# Editing a minibinder against an isochorismatase-like protein

The target is an isochorismatase-like domain-containing protein from the fungal group leotiomyceta, and the chain used here may be a single domain of it.

Target sequence: MDKTALLIMDVQAGTVPLVSISETYLPLMADTINSARSAGVKIIYITISFRPSHPECSPRNLIFGGLAKSNVYVNGAPETAIHPSIAPLPTDIVVEKKRVSAFSGSDLDVVLRSLGVGKLVMAGMITSGVVLSTVCEAVDKDFEIVVLRDLCVDFKEETHRVLMDDLFAKRGVVVGARDWIKELEVE

The binding site combines helices and loops. A largely nonpolar stretch of the target includes Ala13, Pro17, Leu18 and Val19, and another segment runs from Leu62 to Tyr73. The target's Pro78 and Glu79 also contribute, as does its loop bearing Phe155.

The binder is a helical miniprotein of 69 residues that meets the site mainly through its second and third helices.

Starting sequence: GMTYEEGKKKFKELFKKLLKENGIEMSEEALQPALRIASFAVYLFAQAEDEEDKQQLLDNLLNYIKRQQ

Co-folded model of the target and the binder:
């Protein structure tokens, strides 16, 4: 029987200020993580950070070449920290990536294979960035997909809504976090 | 757009003004770490061509700071 993993993506100190999150976003995420862990779901945090001088960041890449020029998101810098409201437990898994998708420049594929994971549940920021890229790649890798609508957020609300309603719902299940947790608690 | 260093200087200037307009007191000692944490927002501000996008980045950081209080 395939296992389920909850991916908490790019919810880092430097990412959270980019968007307008509700008062309940981080508390709901923390509660969802705790409930999922208690139900036997694998908790995997996804982060982005780079070596000093950004050798991983091609100047051809509009996003990451620009980050290199700005000298931000270097390993250990304060902007790279997982937000303290959702701090991982020692038993949780943390995977570092180097591009937009959680799979890109990371060992996520190795970790998921080792754990026997066949179902990915997606949360994080931003919807049109890591969430979109990871959903698309995970579908192409034959994972079952769940997107937690209210635990994803975007710079533009209309972009978030379109992706949820018109794209993700055709690739897997789009559901609210509390409804997802209720489904886990049913025996 | 502008260079990151130019953007950082401009962002800081505008953000200090925005804080004052909203009655928020933030010491220079608190401001520097906040700007470091928000460094990706500063980068996007420097790259943005649309004044509405620039203002949104400032407003988002303000709202984040308000929640920390």
């Amino acid at each position: 029987m395939d296992k389920t993993a909850l991916l908490i993506m790019d919810v880092q100190a430097g990412t959270v200020p980019l968007v307008s999150i509700s008062e309940t976003y981080l508390p709901l995420m923390a509660d969802t993580i705790n409930s999922a862990r208690s139900a036997g779901v694998k908790i995997i945090y996804i982060t982005i950070s780079f070596r000093p001088s950004h050798p991983e960041c091609s100047p051809r890449n509009l996003i990451f070449g620009g980050l290199a020029k700005s000298n931000v998101y270097v390993n250990g810098a304060p902007e790279t920290a997982i937000h303290p409201s959702i701090a991982p437990l020692p038993t949780d898994i943390v995977v570092e990536k180097k591009r937009v998708s959680a799979f890109s420049g990371s060992d996520l594929d190795v970790v998921l294979r080792s754990l026997g994971v066949g179902k990915l549940v997606m949360a994080g920021m931003i919807t049109s960035g890591v969430v979109l890229s990871t959903v698309c790649e995970a579908v192409d890798k034959d994972f079952e997909i769940v997107v937690l609508r209210d635990l994803c957020v975007d710079f533009k609300e209309e972009t978030h809504r379109v992706l949820m309603d018109d794209l993700f719902a055709k690739r897997g299940v789009v559901v609210g976090a509390r409804d997802w947790i209720k489904e886990l608690e049913v025996e | 757009g502008m260079t990151y260093e130019e953007g950082k200087k401009k962002f800081k200037e505008l953000f200090k003004k925005l804080l004052k307009e909203n009655g928020i007191e933030m010491s220079e000692e608190a401001l520097q770490p906040a700007l470091r944490i928000a460094s990706f927002a500063v980068y996007l501000f420097a790259q943005a061509e649309d004044e509405e996008d620039k203002q949104q980045l400032l407003d988002n950081l303000l709202n984040y700071i308000k929640r920390q209080q």

Each step makes an edit to the incumbent, the best design so far. Computation rather than measurement supplies every structure and every verdict on whether an edit strengthens, weakens or maintains binding.

## Step 1: L57E

Replacing Leu57 in the binder's third helix with glutamate is expected to reduce affinity. The leucine rests against target Phe155, whereas the glutamate only grazes that ring and target Leu18. An aromatic surface is a natural partner for a hydrocarbon side chain, so the likely cost is lost packing, along with a charge that is poorly placed. Leucine stays.

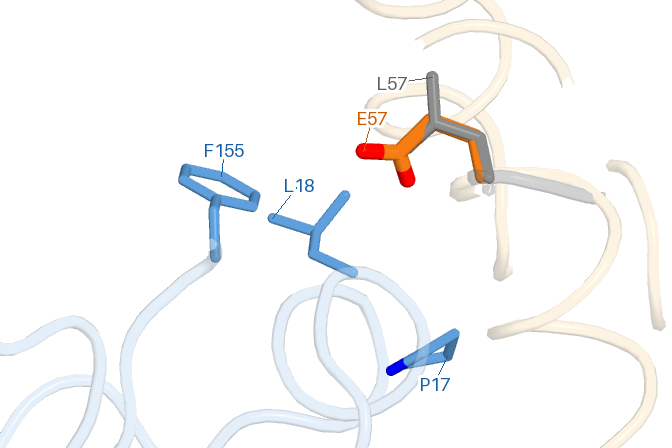
The L57E edit beside target Pro17, Leu18 and Phe155, with the old side chain in gray, the new one in orange and target residues in blue. Throughout, dashed lines are the polar contacts of just the one model drawn; only those that persist from model to model count as bonds in the text.

## Step 2: I37A

I37A, in the binder's second helix, also lowers expected affinity and is set aside. Isoleucine lies against target Ala13 and Pro78, while alanine makes only glancing contact with target Ala13, Gly14 and Glu79. A methyl group is probably too short to fill this space. Binder Tyr64 gains a hydrogen bond to target His83, apparently without making up the loss.

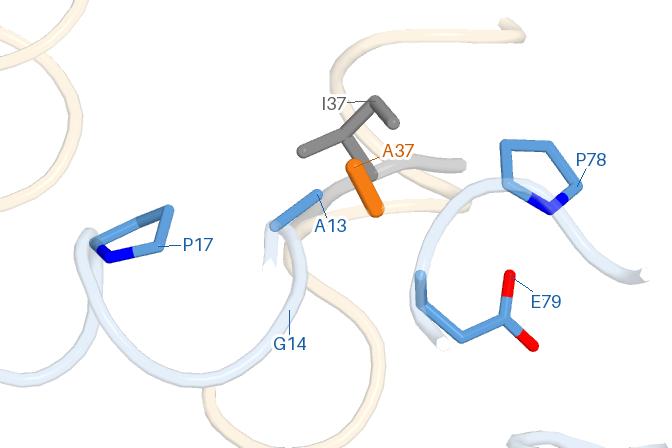
The I37A edit with target Ala13, Gly14, Pro78 and Glu79.

## Step 3: A41W

A large drop in affinity is expected from A41W, in the same helix. Binder Ala41 scarcely reaches target Leu18, and tryptophan packs against both that residue and target Pro17. The added contact does not explain the drop. One possibility is that the bulky indole keeps the rest of the helix from seating well. The edit is dropped.

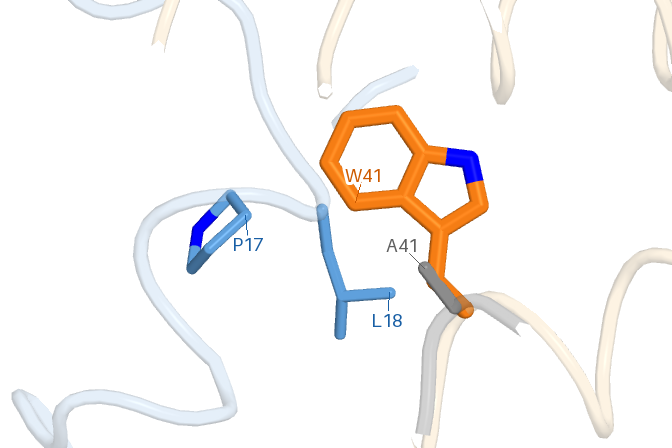
The A41W edit next to target Pro17 and Leu18.

## Step 4: N60D

N60D, in the third helix, is expected to reduce affinity. Binder Asn60 sits against target Leu18 and Val19 and forms a hydrogen bond with the Leu18 backbone. Aspartate has nearly the same shape and keeps the packing, but the bond disappears. An amide can donate a hydrogen bond and a carboxylate cannot, which suggests why asparagine fares better. The incumbent keeps it.

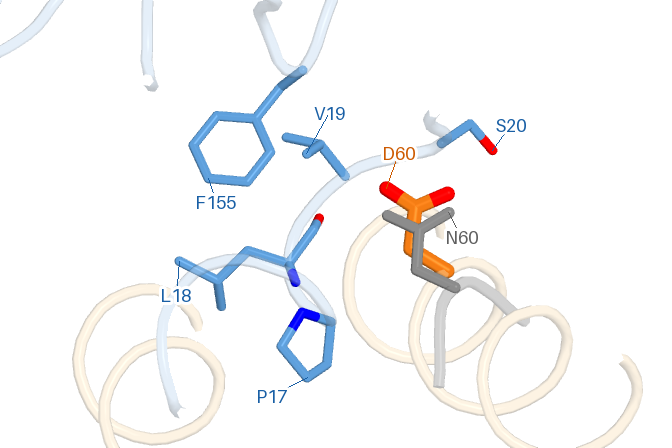
The N60D edit with target Leu18, Val19 and Ser20.

## Step 5: I37W

With I37W, affinity is expected to fall. Tryptophan preserves the isoleucine's contact with target Ala13 and adds a hydrogen bond to its backbone, and binder Tyr64 again bonds to target His83. Packing against target Pro78 is lost, however. A broad, flat ring may fit this spot less well than a compact, branched chain, and Ile37 remains in the binder.

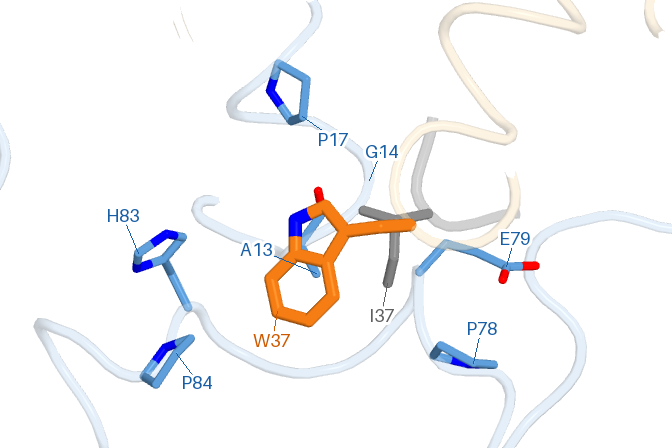
The I37W edit among target Ala13, Pro78, His83 and Pro84.

## Step 6: Y4A

Trimming Tyr4 in the binder's first helix to alanine is expected to reduce affinity sharply. The tyrosine leans on target Ser70. The variant cannot be placed reliably on the target, so its contacts are unknown. The effect seems large for so modest a contact, and the ring may also help hold the binder's helices in position. Tyrosine is retained.

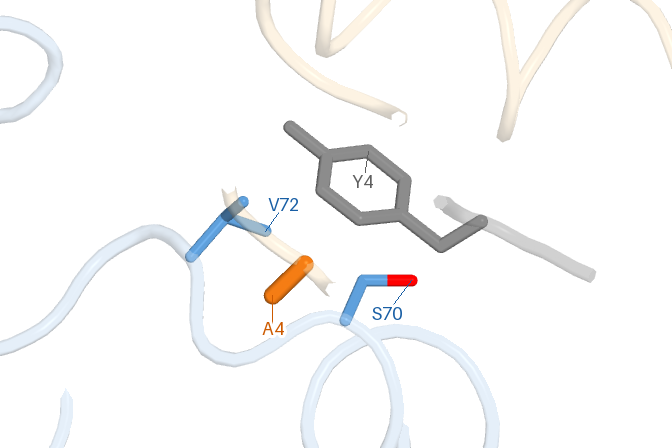
The Y4A variant laid onto the incumbent's pose, near target Ser70 and Val72.

## Step 7: Q68N

Q68N, at the end of the third helix, leaves expected affinity about the same. Neither glutamine nor the shorter asparagine makes lasting contact with the target, which fits the neutral result. The incumbent stands.

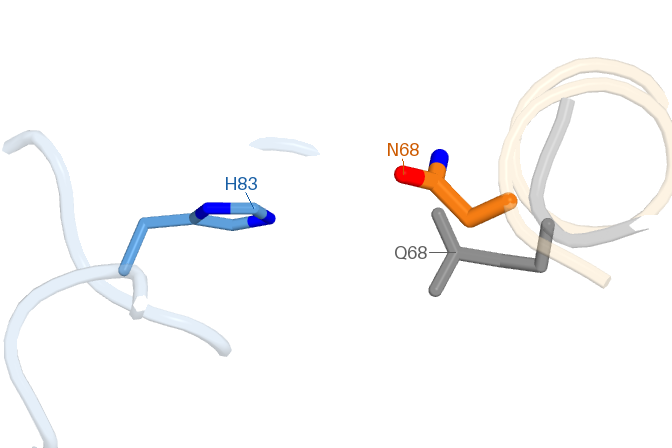
The Q68N edit with target His83.

## Step 8: I37V

I37V is expected to preserve affinity. Valine, branched like isoleucine, still packs against target Ala13 and Pro78. Elsewhere, binder Leu44 settles against target Leu18 and binder Tyr64 bonds to target His83. That bond also appears with the alanine and tryptophan variants, so it is a poor guide to the outcome. With no clear gain, isoleucine stays.

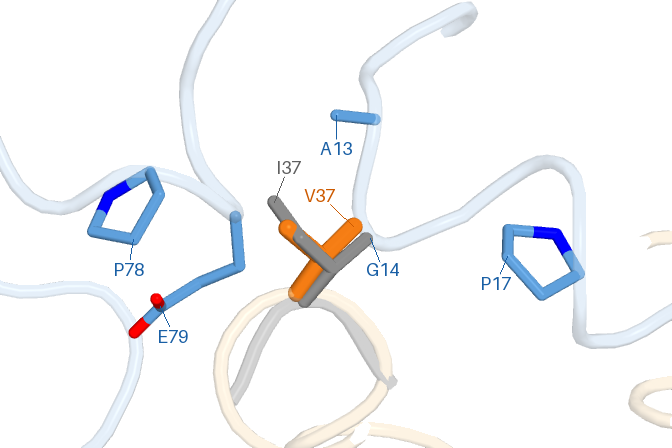
The I37V edit with target Ala13, Pro17 and Pro78.

## Step 9: I37K

Lower affinity is expected for I37K, which is not kept. Lysine maintains contact with target Pro78 but gives up target Ala13, and the bond from binder Tyr64 to target His83 returns. Of the residues tried here, only isoleucine and valine pack against both Ala13 and Pro78 of the target, and they fare best. Spanning those nonpolar residues appears to be this position's job.

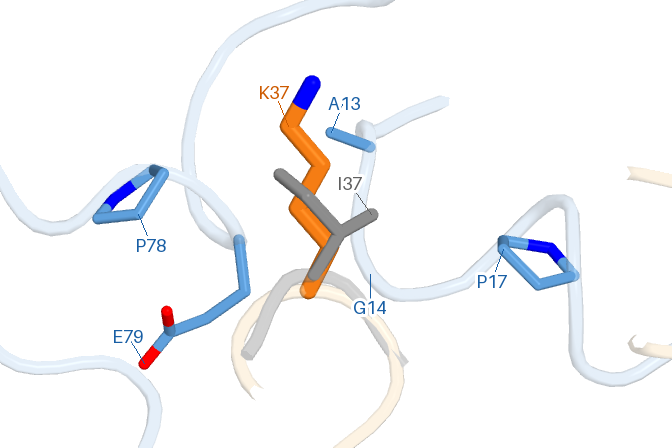
The I37K edit near target Ala13, Pro78 and Glu79.

## Step 10: N60L

N60L is expected to reduce affinity, so binder Asn60 remains. Leucine loses both the hydrogen bond and the packing with target Leu18, lying against target Val19, Ser20 and Phe155.

Other contacts shift too. Binder Tyr4 reaches target Gly66, and binder Arg36 meets target Val72 and bonds to the backbone of target Asn71. Meanwhile, binder Tyr43 and Tyr64 lose their packing with target Gly66 and Val16, respectively. Aspartate and leucine both forfeit the bond to target Leu18, which supports the inference that it helps position the third helix.

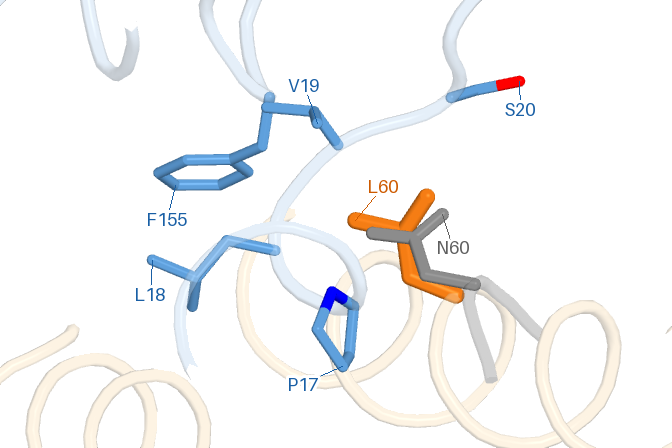
The N60L edit with target Leu18, Val19, Ser20 and Phe155.

## Step 11: A41S

A41S is expected to enhance affinity, and this variant becomes the incumbent. Like alanine, serine only brushes target Leu18, though it also skims target Pro17. The clearer changes lie nearby on the second helix. Binder Tyr43 gains a hydrogen bond to the backbone of target Ile63 and packs against target Leu67, while binder Leu44 meets target Leu18.

Serine may let the helix settle more favorably, although its own contacts do not show how. Taken with the tryptophan result, this suggests that the position needs a small side chain.

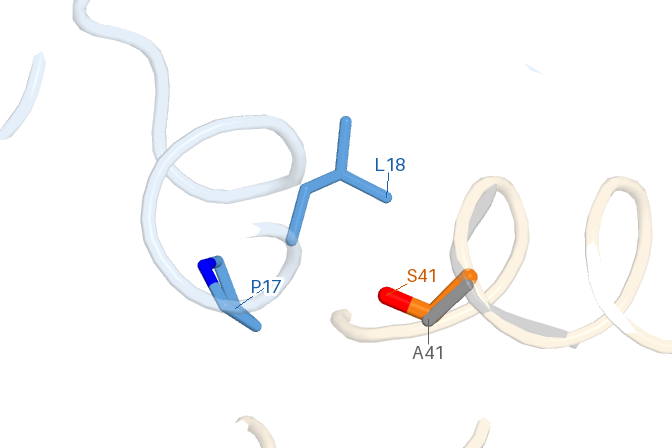
The A41S edit next to target Pro17 and Leu18.

## Step 12: Q56E

Little change in affinity is expected from Q56E, in the third helix. Glutamine packs against target Phe155, whereas glutamate makes only faint contact with it and with target Lys156. A weak attraction to the lysine might offset the lost packing, but no salt bridge appears. The edit is not carried forward.

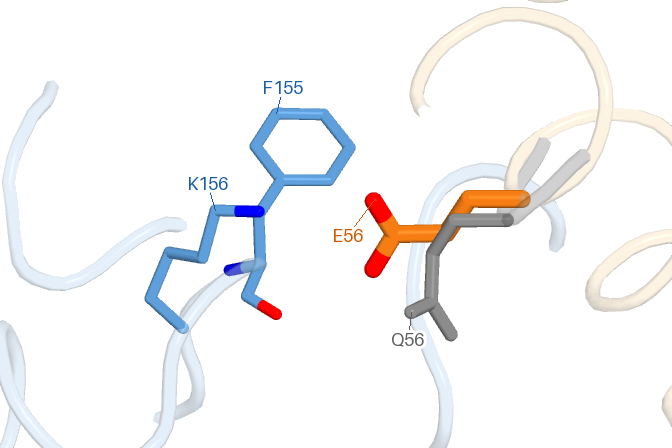
The Q56E edit beside target Phe155 and Lys156.

## Step 13: I24V

I24V, in a binder loop, is expected to leave affinity essentially unchanged, and the incumbent stays. Neither side chain engages the target consistently. Binder Tyr43 loses its hydrogen bond to target Ile63, which cautions against attributing the predicted benefit of A41S to that bond alone.

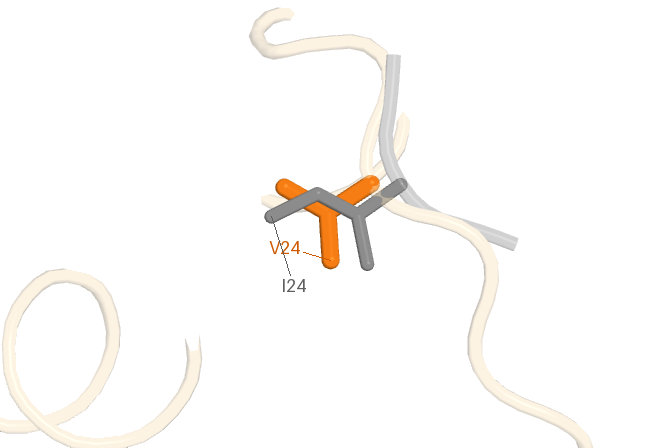
The I24V edit, with no target residue near enough to be drawn.

## Step 14: D53K

Reversing a charge in the third helix with D53K is expected to enhance affinity, and the edit joins A41S in the incumbent. Binder Asp53 packs against target Phe155 and forms a salt bridge with target Lys156. Lysine keeps the packing and loses the bridge. Binder Gln56 now bonds to the backbone of target Phe155, and binder Phe40 gains contact with target Val72.

Salt bridges exposed to water often contribute little, because water already stabilizes the separate charges. The new contacts, perhaps helped by lysine's long hydrocarbon stem, plausibly outweigh this one.

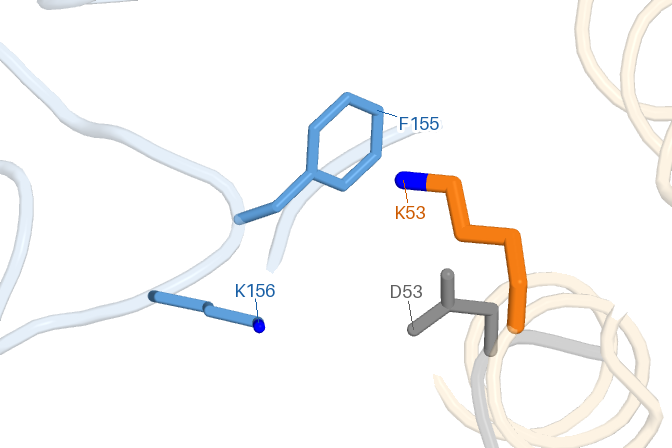
The D53K edit beside target Phe155 and Lys156.

## Step 15: Q56M

Expected affinity holds roughly steady with Q56M, so binder Gln56 is kept. Methionine still lies against target Phe155, but the backbone hydrogen bond goes, as does the packing of binder Lys53 on that residue. Nonpolar contact from methionine may compensate. Since glutamate is also tolerated, the position may simply be permissive.

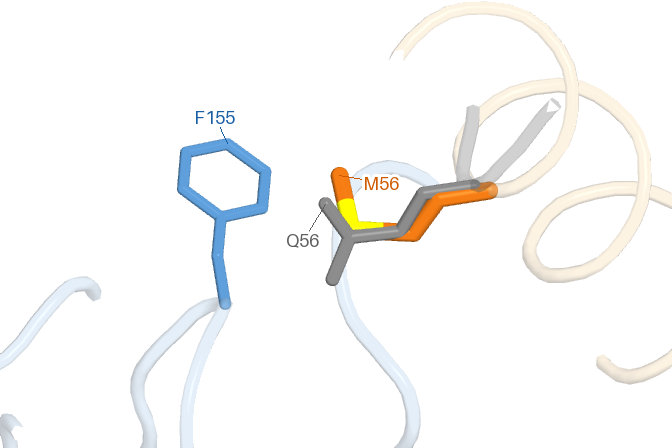
The Q56M edit against target Phe155.

## The final design and what the target wants

The best design carries A41S and D53K. Its interface is modelled with confidence, and its expected affinity is far higher than that of the starting design.

Final sequence: GMTYEEGKKKFKELFKKLLKENGIEMSEEALQPALRIASFSVYLFAQAEDEEKKQQLLDNLLNYIKRQQ

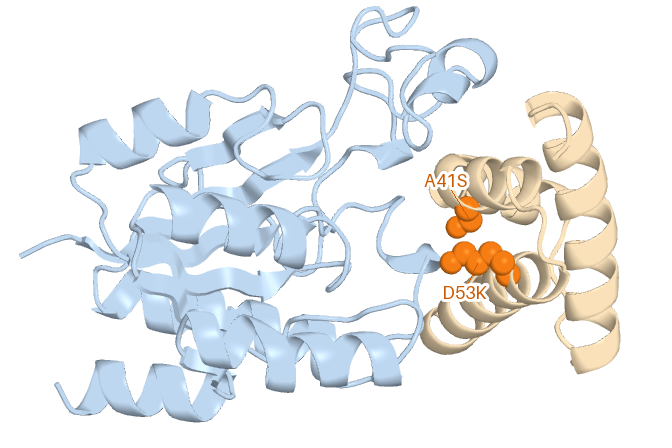
The final complex, with the target in pale blue, the binder in pale orange and the side chains from A41S and D53K as orange spheres.

The predictions favor a largely nonpolar interface supported by hydrogen bonds to the target's backbone. On the binder's second helix, position 37 does best with isoleucine or valine spanning target Ala13 and Pro78, and position 41 with a small residue, serine above alanine. Binder Phe40 covers target Leu18, Leu67, Val72 and Tyr73, and binder Tyr43 bonds to the backbone of target Ile63, Gly66 and Leu67, though no edit tests either ring.

On the binder's third helix, the predictions favor asparagine at 60, bonded to the backbone of target Leu18. Beside target Phe155, they prefer leucine to glutamate at binder position 57 and lysine to aspartate at 53. Binder positions 24, 56 and 68 tolerate the edits tried. The changes they argue against most strongly are removing the ring of binder Tyr4 and placing tryptophan at 41, followed by an acid at 57, loss of the amide at 60, and a very small, bulky or charged side chain at 37.